The target is a predicted nucleotidyltransferase from bacteria.

Target sequence: MFTETEIQALVNKIVQRIQPEKVIVFGSYAKGTATYKSDLDLFVIKDTYLPPSSRALEVRPLLSQLLLKVDVHVYTPEEVEVYIAEQYSFVYSVMKTGKVWYDKSKAAV

Starting nanobody, numbered sequentially along the chain: QLQLVESGGGLVQAGGSMRLSCAASRNVANLVVGWHRQAPGKQRELVAKIFRERTNYADSVKGRFTISRDNTKNTVYLQMNSLKVEDTAVYYCAATDPRSRQDYWGQGTQVTVSS

Computed backbone of the complex, before any changes:
Amino acid sequence: MFTETEIQALVNKIVQRIQPEKVIVFGSYAKGTATYKSDLDLFVIKDTYLPPSSRALEVRPLLSQLLLKVDVHVYTPEEVEVYIAEQYSFVYSVMKTGKVWYDKSKAAV
Amino acid sequence: QLQLVESGGGLVQAGGSMRLSCAASRNVANLVVGWHRQAPGKQRELVAKIFRERTNYADSVKGRFTISRDNTKNTVYLQMNSLKVEDTAVYYCAATDPRSRQDYWGQGTQVTVSS
Repeated sequence: MFTETEIQALVNKIVQRIQPEKVIVFGSYAKGTATYKSDLDLFVIKDTYLPPSSRALEVRPLLSQLLLKVDVHVYTPEEVEVYIAEQYSFVYSVMKTGKVWYDKSKAAV
Repeated sequence: QLQLVESGGGLVQAGGSMRLSCAASRNVANLVVGWHRQAPGKQRELVAKIFRERTNYADSVKGRFTISRDNTKNTVYLQMNSLKVEDTAVYYCAATDPRSRQDYWGQGTQVTVSS
């Protein structure tokens, strides 16, 4: 299982690599139901011009070094805005149940 | 199915002003429209974007550049004031549909700021 210290270290590396707007942990780790079999689910909000299939490539080197699986979902702020209004969307669920581990707006305008 | 054509680039003295235009082949009110730039030897970077009522700017251009749009002309503008040599780049207009995640790019327009 990932410890909180390990999650924070990974989040810090992602922040250094890609300078996202926000990083959210969701799924079993956010709910407190994670087991040794659980993937770590990360929702990353980042301004990017990359197509969706290419966005996770920026962080893949950080993830490939880990013994445990990490699932990374990268959305733009505009995609979040559009889908957060849809009560049954994946984005709505993440924003409702996820835990914010990094938020750039605390330090920026 | 969406074409973007940039215009308005050229040579300008440092401290000067220039307005770029991005003409779209159809209505873009429901798209994210933005300006990106790429200087020689650098990665392409977002300069400014507009979606609905919100605008966002790169820190390096805040207070100097203004993005706006005219939905009756399907045109997005970048007003660039207080230009610096560091603003020299090819400027690209881009539009993104946030639901389908489809991107559209213009061919770019050169902006050269001389000292």

All the structures and changes in binding described here are computed predictions, not measurements.

## F51N and R54H

What happens when the nanobody's CDR2 loop takes both F51N and R54H? The pair is predicted to be harmful. It trades an aromatic ring for a small amide and an arginine for a mostly neutral histidine. Neither design can be placed reliably on the target, so contacts offer no explanation. The starting sequence remains the working design.

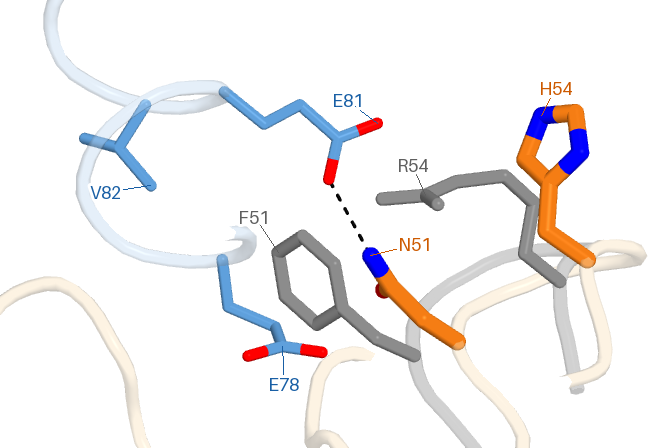
F51N and R54H near target Glu78, Glu81 and Val82, with old side chains in gray, new ones in orange and target residues in blue. Only one of the repeated predictions is pictured each time, with dashes for its possible hydrogen bonds; a bond that most other predictions lack is treated as absent in the text.

## F51L

Can leucine stand in for the binder's Phe51? F51L is predicted to be harmful and is dropped. There is still no trustworthy pose, but hydrophobicity alone may not replace the flat ring.

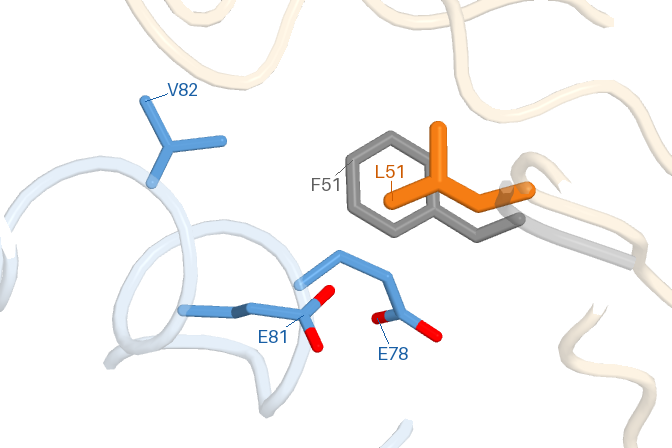
F51L beside target Glu78, Glu81 and Val82.

## V32N

How about a polar side chain in CDR1? The prediction for V32N is harmful, so the binder keeps Val32. An amide replaces a branched hydrocarbon, but with the binding position unresolved, the cause is unclear.

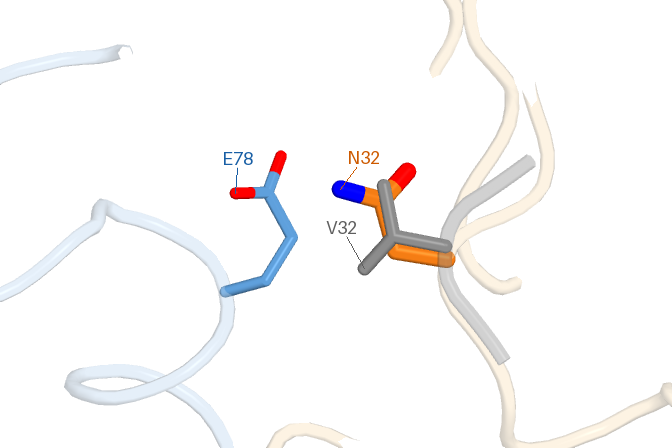
V32N with target Glu78.

## V32Y and R101W

What do two large aromatics do, V32Y in CDR1 and R101W in CDR3? Together they are predicted to be harmful, and neither is kept. The complex remains uncertain, and the blame cannot be assigned to either mutation.

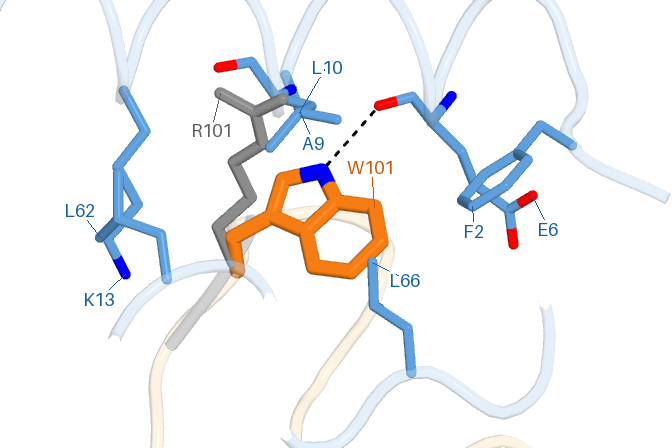
R101W, with the old binder laid onto the new pose, near target Phe2, Glu6, Ala9, Leu10, Lys13, Leu62 and Leu66.

## D103A

Does removing a negative charge from CDR3 matter? D103A is predicted to be very helpful, and this mutant becomes the working design. The nanobody now takes a well-defined position, with its Ala103 grazing target Tyr49. So light a contact probably cannot explain so large a gain. The target site is rich in acids, including Asp47, Glu78, Glu79 and Glu81, so the aspartate may have been repelled, or been costly to bury beside the tyrosine.

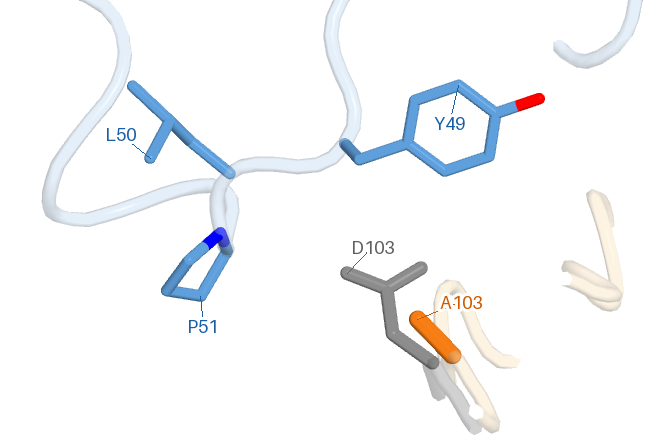
D103A next to target Tyr49, Leu50 and Pro51.

## A94W

What does tryptophan do at the base of CDR3? A94W is predicted to be helpful and joins the working design. The binder's Ala94 sat against target Tyr49, whereas Trp94 only brushes it, and binder Arg44 now leans on that tyrosine. The benefit may come from a shift in the surrounding interface more than from the new ring's own contact.

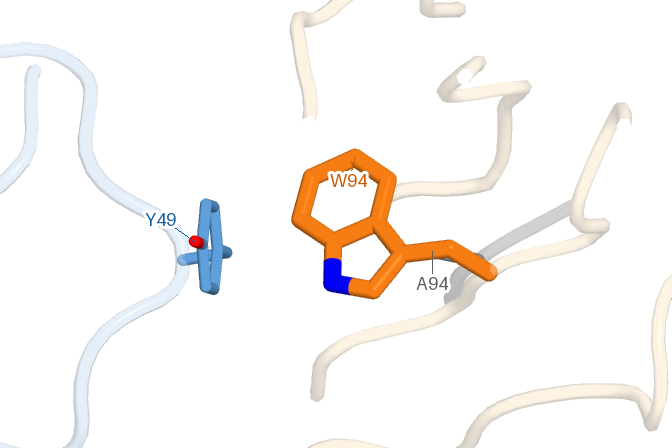
A94W beside target Tyr49.

## R52A and R99Y

What if two binder arginines go at once, through R52A and R99Y? The combination is predicted to be harmless, but brings no gain and is not kept. Ala52 loses the salt bridge to target Glu81. Tyr99 retains the packing against target Val82 and the backbone hydrogen bond to Tyr83, swaps a salt bridge with Glu86 for a hydrogen bond, and adds packing against Tyr83 and Glu86. Gains and losses may cancel, or each may be small.

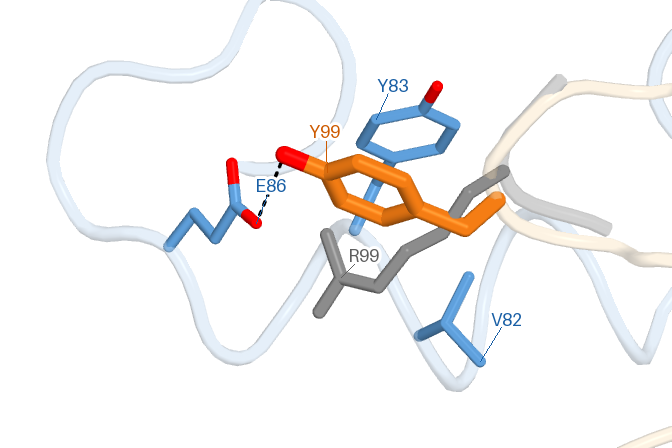
R99Y among target Val82, Tyr83 and Glu86.

## R52N

Does the binder need a charge at position 52? R52N is predicted to be neutral. The salt bridge to target Glu81 becomes a hydrogen bond, which suggests that the charge adds little. The working design keeps Arg52.

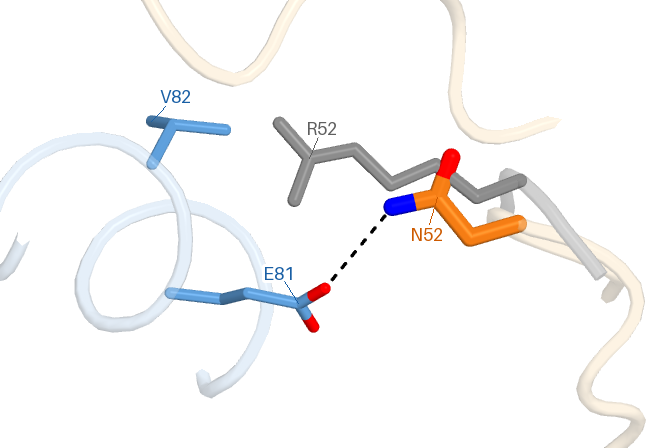
R52N near target Glu81 and Val82.

## R52Y

And an aromatic ring in the same place? R52Y is also predicted to be harmless, and is not adopted. Tyr52 gives up the bridge to target Glu81 and finds no lasting contact in return, so that interaction looks dispensable.

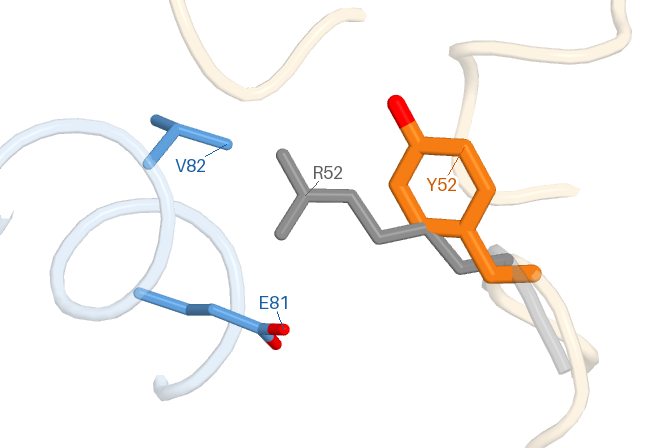
R52Y with target Glu81 and Val82.

## T96L

How does a longer, greasier side chain fare at position 96 in CDR3? T96L is predicted to be helpful and is carried forward. Thr96 had no consistent contact with the target, while Leu96 just reaches its Thr76 and Glu79. Binder Arg101 also gains a hydrogen bond to target Tyr75. Leucine plausibly fills a little space and helps seat the rest of the loop.

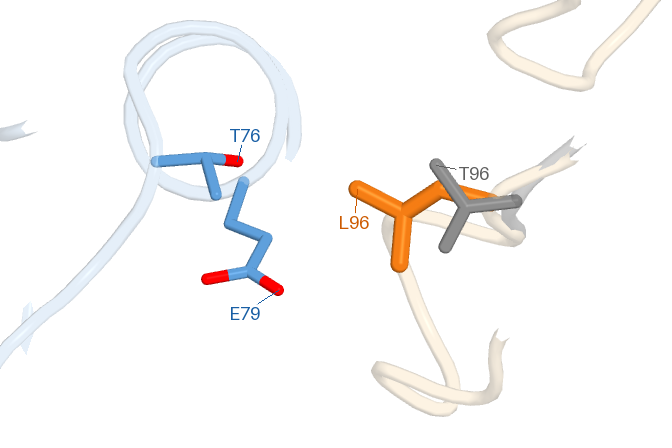
T96L beside target Thr76 and Glu79.

## K49Y and P98M

What comes of pairing K49Y in CDR2 with P98M in CDR3? This mutant is predicted to be very harmful and is discarded. Binder Lys49 had formed salt bridges with target Asp47 and Glu78, and binder Pro98 had rested against Glu78, Glu79 and Val82 on a target helix. Now the nanobody has no dependable pose at all. Lost charge pairing, a looser loop or both could be responsible.

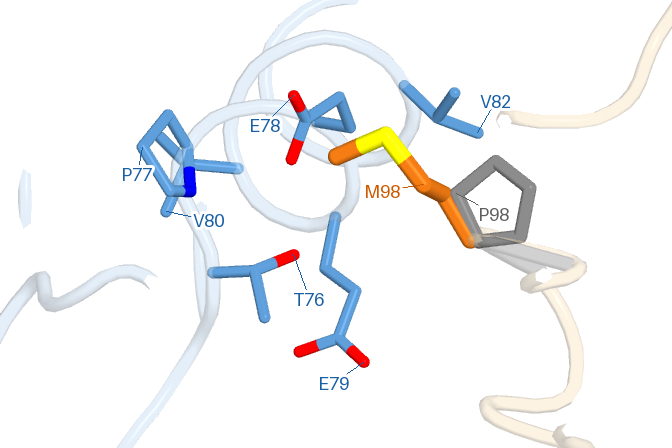
P98M, with the mutant laid onto the earlier design's pose, near target Thr76, Pro77, Glu78, Glu79, Val80 and Val82.

## F51R

Would a positive charge suit binder position 51, which faces target glutamates? F51R is predicted to be strongly harmful, so Phe51 stays. The ring lay against target Glu78 and Glu81. Arg51 still meets Glu78 and forms a salt bridge with Glu81, while binder Arg52 loses its own. Since that bridge seemed dispensable, the missing ring is the likelier cost, in line with the earlier leucine result.

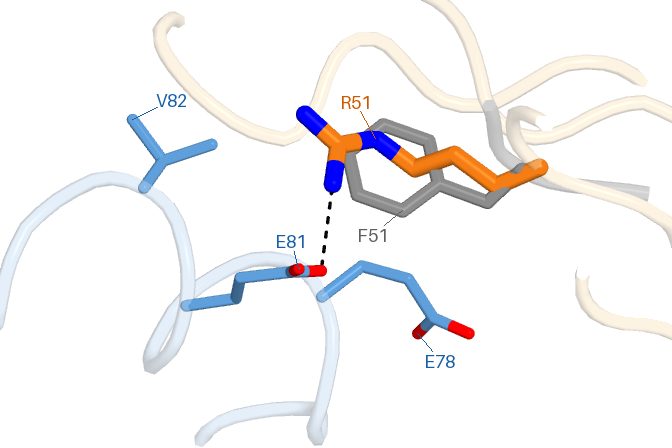
F51R facing target Glu78, Glu81 and Val82.

## A29I and W94A

What if CDR1 takes A29I while W94A restores alanine in CDR3? The pair is predicted to be helpful, and both enter the working design. Position 29 makes no persistent target contact before or after. Ala94 sits snugly against target Tyr49, which Trp94 only skimmed. Binder Val32 and Gly34 gain backbone hydrogen bonds to Tyr49, and binder Leu46 settles against target Asp47, though binder Phe51 slips off Glu81.

Alanine may let the tyrosine nestle deeper. However, tryptophan was favored in an earlier background, and Ile29 could act indirectly, so neither mutation gets the credit alone.

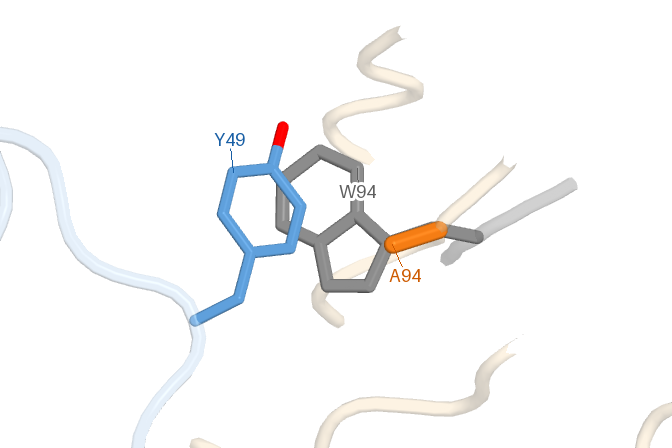
W94A next to target Tyr49.

## K49M

Can an uncharged chain of similar length replace binder Lys49? K49M is predicted to be harmful and is left behind. The salt bridges to target Asp47 and Glu78 give way to glancing contacts with those residues and Tyr49, and binder Leu46 comes off Asp47. The lysine's charge appears to be what suits this acidic spot.

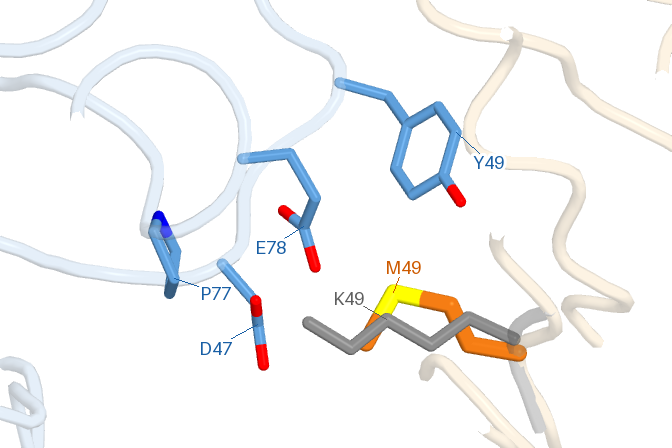
K49M among target Asp47, Tyr49, Pro77 and Glu78.

## A94L

What about a medium-sized side chain at binder position 94? The prediction for A94L is very harmful, and alanine stays. Leucine still presses against target Tyr49, but the backbone hydrogen bonds from binder Val32 and Gly34 disappear, as does the contact between binder Leu46 and target Asp47. Binder Phe51 returns to target Glu81. Leucine's branched shape may displace the tyrosine, although size alone cannot be the rule, given that tryptophan once helped.

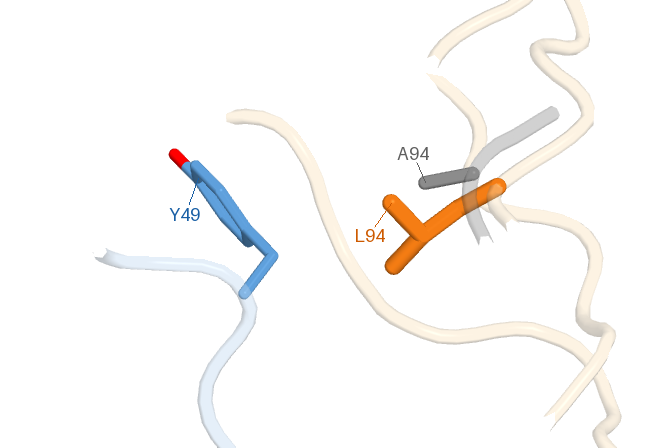
A94L with target Tyr49.

## V33F

How does CDR1 respond to a ring at position 33? V33F is predicted to be harmful and is set aside. Like valine, phenylalanine makes only slight contact with target Tyr49. Binder Leu96 gains packing against target Glu79, but binder Val32 loses its backbone hydrogen bond to Tyr49, perhaps because the extra bulk shifts the neighboring main chain.

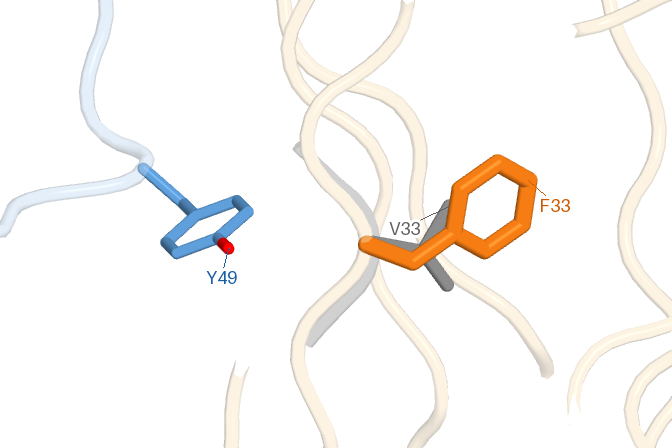
V33F near target Tyr49.

## R101V

What happens when the binder's Arg101 becomes valine? R101V is predicted to be severely harmful, so arginine is retained. It lay against target Pro52, Tyr75 and Glu79, hydrogen-bonded to Tyr75 and the backbone of Val74, and formed a salt bridge with Glu79. Valine merely grazes target Leu50, Arg55 and Glu79.

The binder also loses its backbone bonds to Tyr49 and its Leu46 contact with Asp47, while its Phe51 regains Glu81. Arginine seems to anchor the wider interface, despite the like charge of target Arg55 nearby.

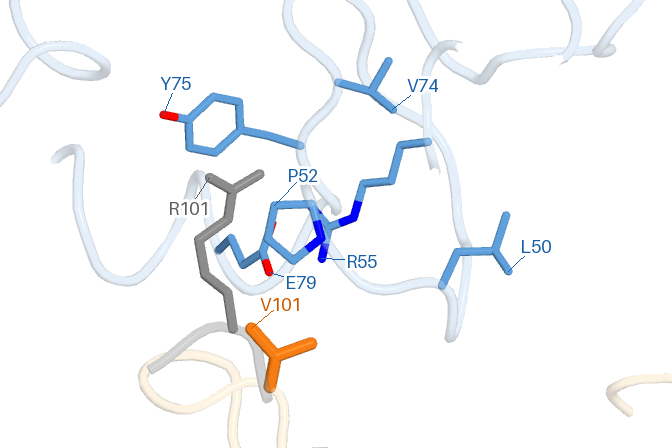
R101V amid target Leu50, Pro52, Arg55, Val74, Tyr75 and Glu79.

## P98L

Can leucine take over from proline in CDR3? P98L is predicted to be harmful and is not carried forward. Leu98 keeps the packing against target Glu78, Glu79 and Val82 and adds a backbone hydrogen bond to Tyr83. However, binder Arg99 leaves Val82, and binder Arg52 loses its bridge to Glu81. Proline's rigidity may hold the loop in a shape that fits the helix.

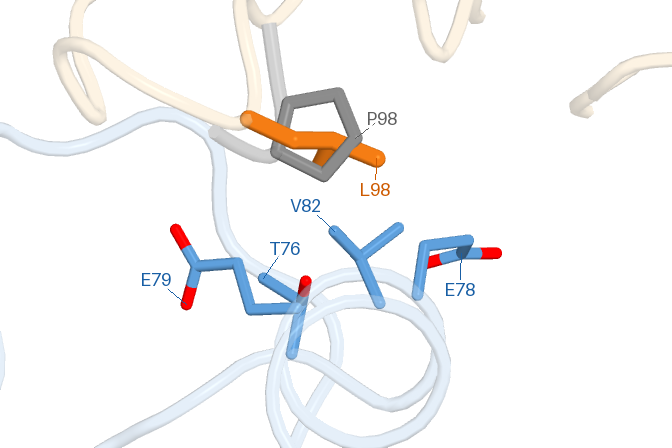
P98L beside target Thr76, Glu78, Glu79 and Val82.

## V33L and R101H

How do V33L in CDR1 and R101H in CDR3 fare together? They are predicted to be very harmful, and the working design stands. Leu33 loses valine's faint contact with target Tyr49. His101 still touches target Pro52 and hydrogen-bonds to Glu79, but lacks the salt bridge and the bonds to Val74 and Tyr75. Contacts elsewhere shift just as they did with R101V, which points toward the lost arginine, though Leu33 may contribute.

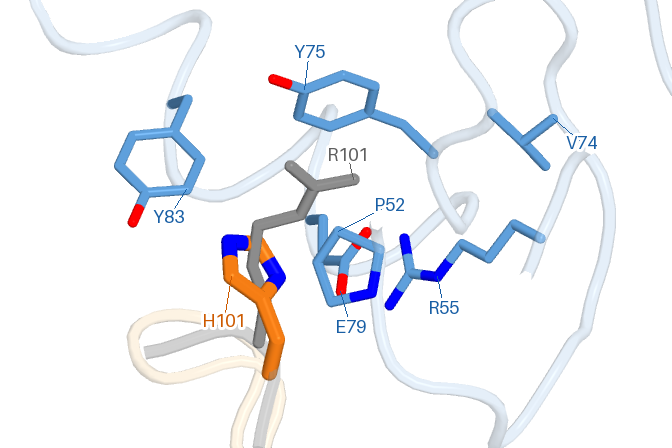
R101H near target Pro52, Arg55, Val74, Tyr75, Glu79 and Tyr83.

## What this target wants

The best design carries A29I, T96L and D103A, and is predicted to bind far better than the starting nanobody, with a confidently modelled interface.

Final sequence: QLQLVESGGGLVQAGGSMRLSCAASRNVINLVVGWHRQAPGKQRELVAKIFRERTNYADSVKGRFTISRDNTKNTVYLQMNSLKVEDTAVYYCAALDPRSRQAYWGQGTQVTVSS

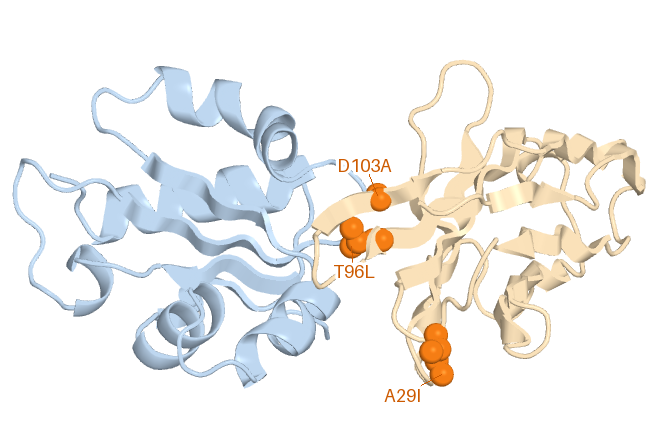
The whole final complex, with the target in pale blue, the binder in pale orange and side chains that differ from the start as orange spheres.

The predictions favor a binder that cradles target Tyr49. Here the binder's His36, Ala94, Leu96, Ala103 and Trp105 surround the ring, while Val32 and Gly34 supply backbone hydrogen bonds. Alanine is preferred to aspartate at 103, and leucine to threonine at 96. Position 94 seems to depend on context, with alanine suiting the final design.

They also favor positive charge in particular places: binder Lys49 between target Asp47 and Glu78, and binder Arg101 reaching target Val74, Tyr75 and Glu79. Against the target helix, the binder does best with an aromatic Phe51 and a rigid Pro98, while position 52 tolerates quite different side chains.

The changes to avoid in the binder are an acid at 103, leucine at 94 or 98, extra bulk at 33, and the loss of Lys49 or Arg101. Even on this acidic surface, the predictions argue against trading the Phe51 ring for another positive charge.